# Shaping a minibinder against APOBEC-3G

The target is the mammalian DNA-editing enzyme APOBEC-3G, which converts cytosine to uracil in single-stranded DNA. The site combines hydrophobic side chains on strands and helices with loops rich in charged and polar residues.

Target sequence, possibly a single domain: MAAREIVCYEVEHMHNGTWVPLHQHRGFILNKASNNPGFPEGRHGELCLLDLISFWKLDLAQCYRVTCFISWSPCFSCAEKVAEFLQENPHVNLRIFAARIYDYQQGYKKGLRRLDRAGASISVMKYSEFRHCWDTFVDHRGHPFQPWEGLDEHSQDLSGRLQAVLQGN

Starting binder, 82 residues: MSSELRSYIDEAFKNQGDPAAYKSAAKKVIKAVADDDDDDEDDEEIRRFLFWLLFYYTMGMDPSDDDDDEADILYELIERRQ

The structures and binding effects here may be plausible, but all are computed rather than measured. Each mutant is built on and compared with the running best, initially the starting binder.

## Helix 4, helix 1 and the start of helix 3

How do E45D and Y75A together affect affinity?

They reduce predicted affinity. Binder Tyr75 lies against target Arg4 and Leu30 and hydrogen-bonds to the Asn31 backbone, whereas alanine reaches only Arg4. Binder residue 45 remains an acid near target Asp139. Losing the tyrosine is the likelier cause, though neither swap is tested alone.

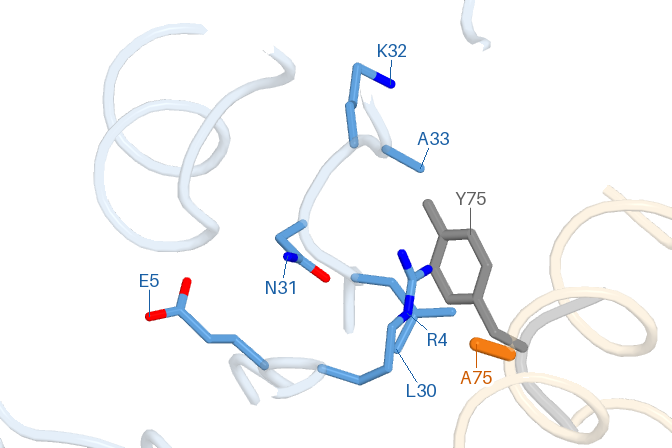
Y75A, with the old side chain gray, the new one orange, and target residues including Arg4, Leu30 and Asn31 blue. In every panel, a dashed line is a polar contact in that particular model; some don't hold up in repeat predictions, and the text doesn't count them.

Will the target be bound less tightly after D10Q and F13Y?

Yes, less tightly, by prediction. Binder Asp10 pairs with target Arg141 and hydrogen-bonds to His143, while binder Phe13 nestles among target Trp134, Val138, His140 and His143. The swaps remove a charge and add a hydroxyl, but the mutant cannot be placed reliably on the target, so its contacts are unknown.

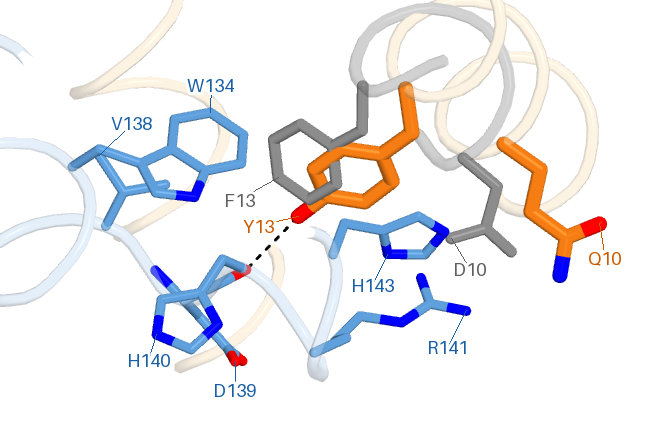
D10Q and F13Y beside target Trp134, Arg141 and His143.

What does R47Q do to affinity?

It lowers predicted affinity. Arg47, in binder helix 3, rests against target Phe28, while glutamine finds no lasting partner. Arginine's length and flat, charged tip probably suit the aromatic ring better.

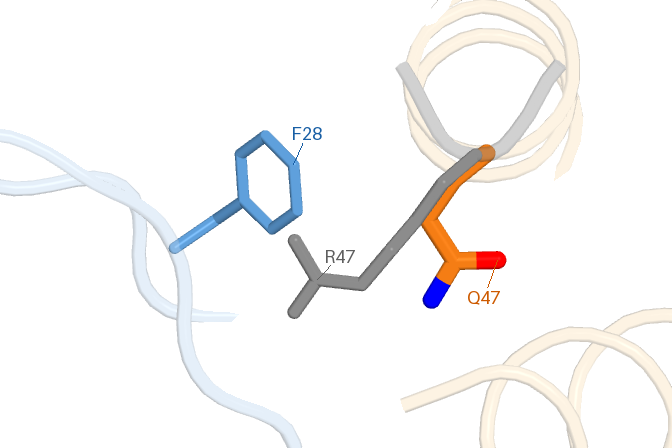
R47Q beside target Phe28.

## Helix 3 and the following loop

Do R48K and M61P make this a weaker binder?

No, a stronger one is predicted, and both swaps enter the running best. Binder Arg48 forms a salt bridge with target Asp139, which lysine only grazes here. In the binder loop, Pro61 meets target Trp148, and the backbone hydrogen bond to target Arg100 passes from residue 61 to Gly60. Proline may steady the loop, but the credit belongs to the pair.

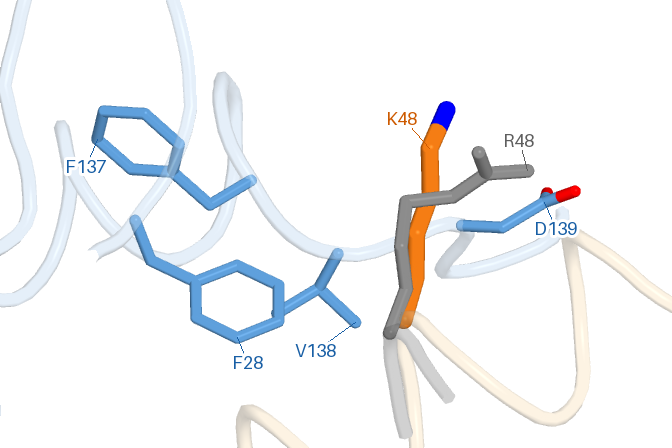
R48K near target Phe137, Val138 and Asp139.

Are L54Y and P61H together affinity-enhancing, affinity-reducing or neutral?

They are computed to be affinity-reducing. Binder Tyr54 keeps leucine's contact with target Ile6 and adds Leu30. Binder His61 gives up target Trp148 and takes over Gly60's bond to target Arg100. The added packing may not repay the loss of proline, or tyrosine itself may fit poorly.

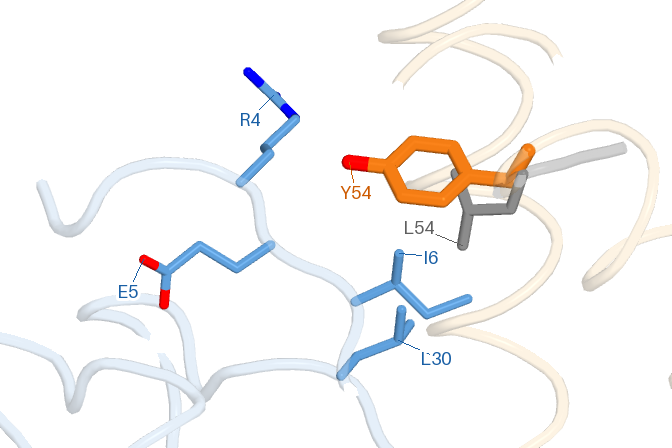
L54Y near target Ile6 and Leu30.

## Around target Trp134

Is the target held less tightly after Q16H and E79F?

Yes, a looser hold is predicted. In the binder's first loop, histidine keeps glutamine's contact with target Trp134 and its bonds to the Pro144 and Gln146 backbones, adding Phe145. Binder residue 79 only brushes target Leu30 either way. Elsewhere, binder Arg6 and Arg47 lose their partners, but the local contacts do not explain the decline.

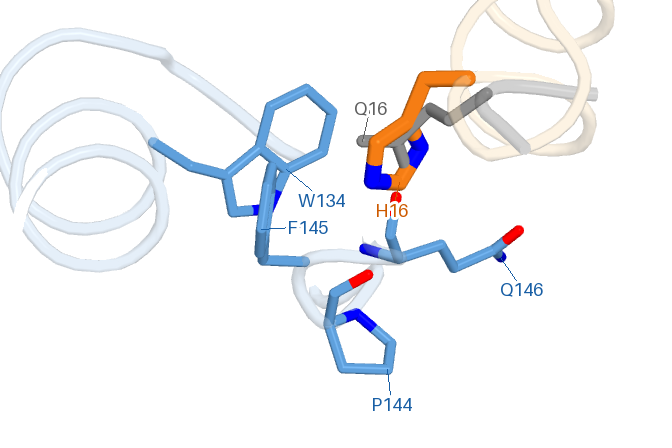
Q16H beside target Trp134, Pro144, Phe145 and Gln146.

What happens to affinity with R6W and W52V?

Predicted affinity falls. Binder Trp52 spans target Cys133, Trp134, Val138 and Phe145, whereas valine reaches only Trp134 and Val138, probably underfilling this hydrophobic patch. Binder Trp6 still touches target Arg141, without arginine's like charge, but binder Asp10 loses its salt bridge there. Either swap could contribute.

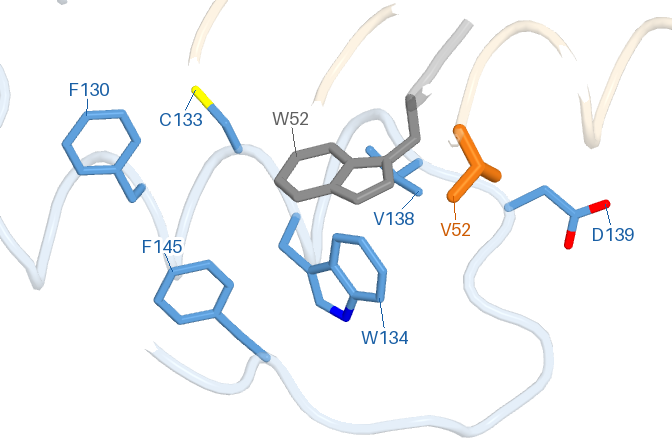
W52V among target Cys133, Trp134, Val138 and Phe145.

## The end of helix 3

Does M59F weaken the binder?

Yes, weaker binding is predicted. Binder Met59 fits among target Ile6, Ile70, Ser71 and Ala99. Phenylalanine exchanges Ile6 for Met125 and Phe130, while binder Trp52 loses target Cys133. In this setting, a rigid ring may fit less comfortably than flexible methionine.

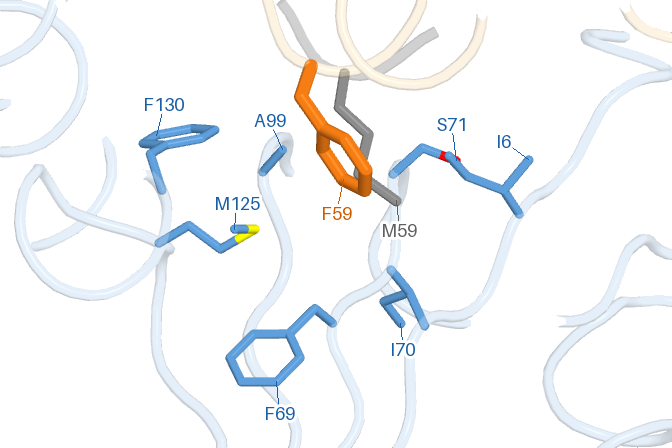
M59F near target Ser71, Ala99, Met125 and Phe130.

How should the effect of M59Y be classed?

As affinity-reducing, by prediction. Binder Tyr59 hydrogen-bonds to the target's Ser71 backbone and reaches Phe130, but drops Ile6 and Ile70. Binder Trp52 again loses target Cys133, suggesting that either ring disturbs nearby packing in this version of the binder.

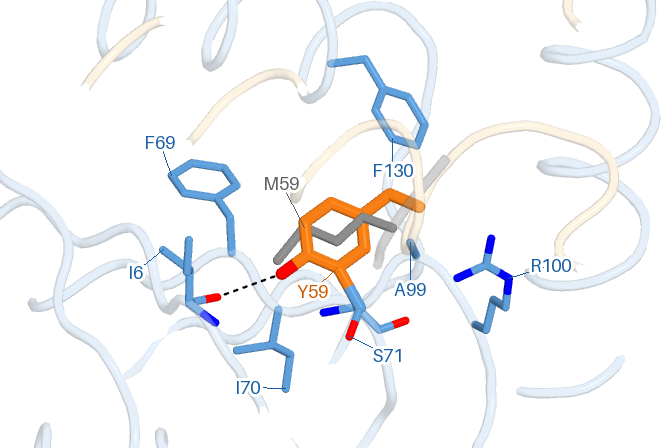
M59Y near target Ser71, Ala99 and Phe130.

Will the target be bound less tightly after G60L?

No, far more tightly according to the prediction, and Leu60 joins the running best. It keeps glycine's backbone bond to target Arg100 and adds no contact of its own. Binder Pro61 shifts from target Trp148 to His154, and binder Phe51 from target Cys8 to Leu30. Replacing flexible glycine may reshape the loop, though the contacts do not account for so large a gain.

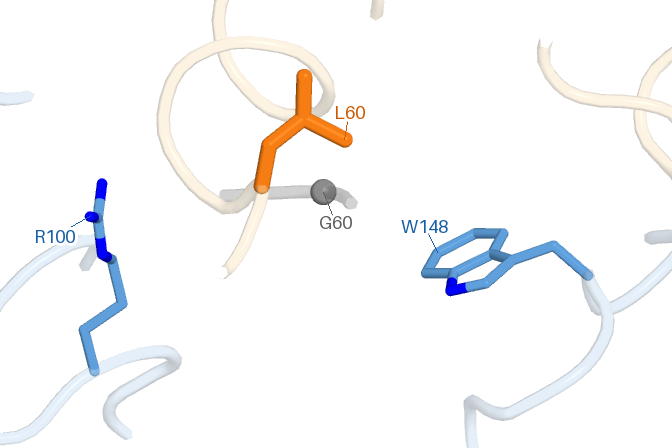
G60L near target Arg100 and Trp148.

## The binder's loops and helix 4

What do Q16E and P61G do to affinity?

They sharply reduce predicted affinity. Binder Glu16 still touches target Trp134 and Gln146 but loses the hydrogen bonds to the target backbone, plausibly because glutamate lacks glutamine's donor group. Binder Gly61 loses target His154, and binder Leu60 its bond to target Arg100, as might happen in a slacker loop.

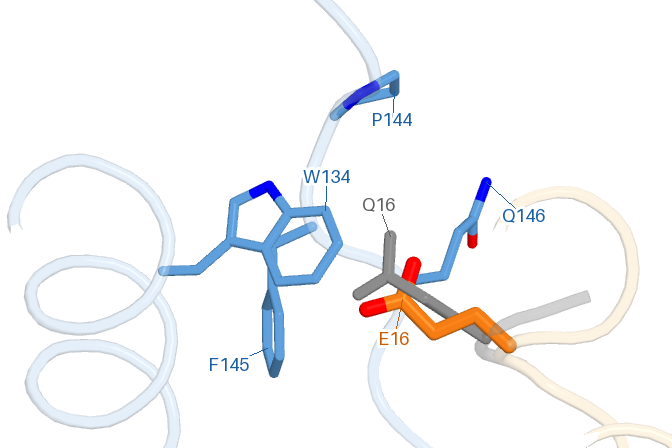
Q16E beside target Trp134, Pro144 and Gln146.

Do G17A and Y75S make a weaker binder?

Yes, a much weaker one is predicted. Binder Ala17 gains a backbone bond to target Gln146, which glycine merely skims. Binder Ser75 keeps target Arg4 but forfeits tyrosine's packing against Leu30 and Asn31 and its hydrogen bonds to the latter. As with Y75A, suspicion falls on the missing ring and its far-reaching hydroxyl.

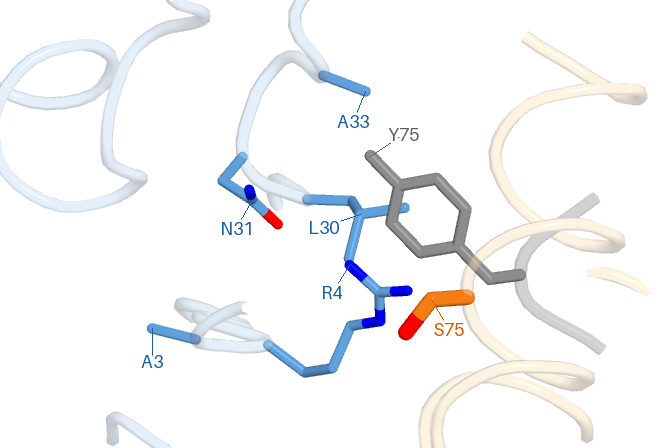
Y75S near target Arg4, Leu30 and Asn31.

## Helices 2 and 3 and the first loop

Do A25I and M59F together enhance affinity, reduce it or leave it alone?

They enhance predicted affinity, and both are carried forward. Binder residue 25, in helix 2, has no persistent target contact before or after. Binder Phe59 keeps methionine's contacts with target Ala99 and Phe130, adds Trp148, Leu151, His154, Ser155 and Leu158, and bonds through its backbone to His154. M59F fares worse alone on the earlier binder, so Leu60, Ile25 or both may help the ring reach this different pocket.

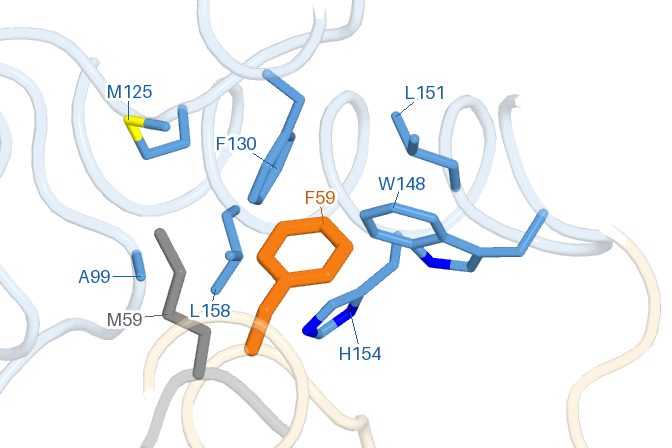
M59F among target Phe130, Trp148, Leu151, His154 and Leu158.

Is the target held less tightly after F51R and Y56F?

No, about equally tightly by prediction, so the running best stands. Binder Arg51 keeps target Ile6 and Phe28 but loses Ile29 and Leu30, its long stem perhaps partly replacing the ring. Binder residue 56 leans on target Trp148 with or without its hydroxyl.

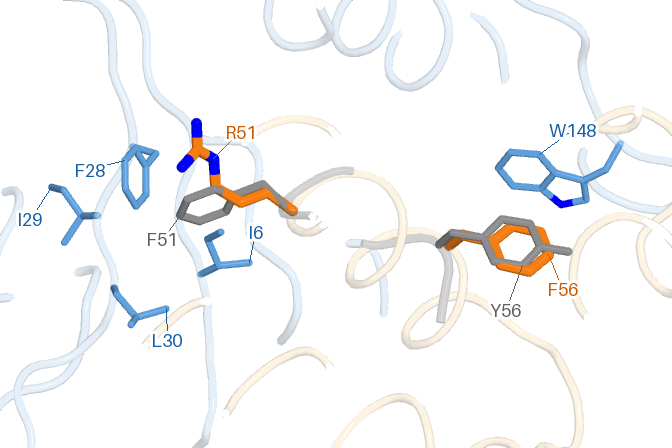
F51R and Y56F with target Ile6, Phe28, Leu30 and Trp148.

What does Q16H alone do to affinity?

It greatly lowers predicted affinity. Binder His16 trades target Trp148 for Trp134 and Phe145, and its own backbone no longer bonds to Gln146. Binder Gly17 also loses its backbone bond to target Glu149, and binder Phe59 loses target Leu158. The bulkier ring may pull the loop out of alignment.

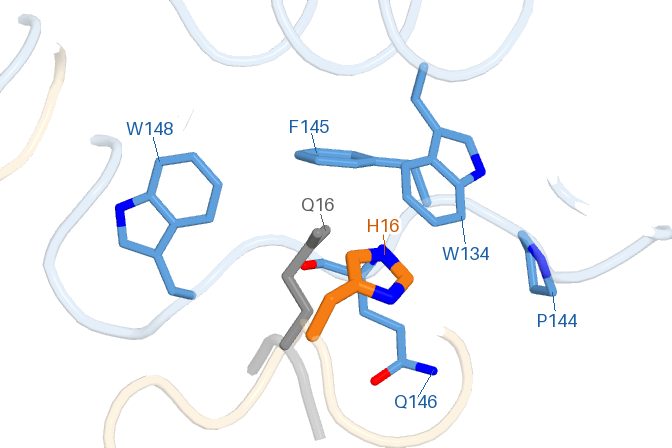
Q16H near target Trp134, Phe145, Gln146 and Trp148.

## The whole interface

The best design carries A25I, R48K, M59F, G60L and M61P. It is predicted to bind far better than the start, with a confidently modelled interface.

Final sequence: MSSELRSYIDEAFKNQGDPAAYKSIAKKVIKAVADDDDDDEDDEEIRKFLFWLLFYYTFLPDPSDDDDDEADILYELIERRQ

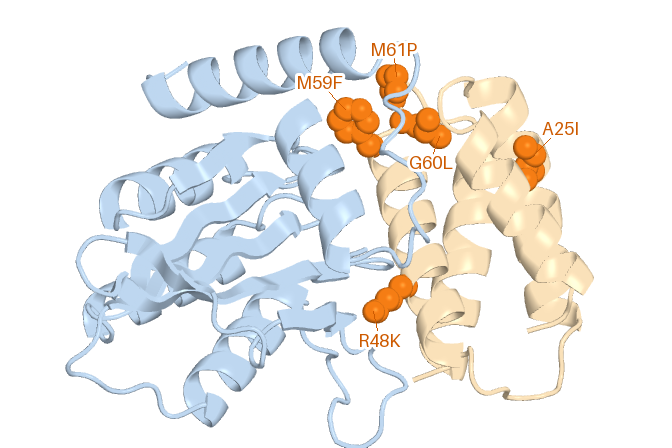
The final complex, with the target pale blue, the binder pale orange and the changed side chains as orange spheres.

The predictions favor a large hydrophobic face on binder helix 3: Trp52 against the target's Trp134 patch, Phe55 by target Ile6, and Phe59 reaching target Leu151 and Leu158. That last ring is favored only alongside Ile25 and Leu60, while position 51 appears more tolerant. In the following loop, they favor leucine over glycine at 60 and, less certainly, proline at 61.

Around this core, they favor glutamine at binder position 16 for hydrogen bonding to target Gln146, and tyrosine at 75 against target Leu30 and Asn31. Binder Phe13 adds aromatic packing, while Asp10 and Lys48 complement the charges of target Arg141 and Asp139.

They disfavor histidine at binder position 16 and glutamine at 47. On the evidence of paired swaps, they also discourage small side chains at 52 or 75, glutamate at 16 and glycine at 61.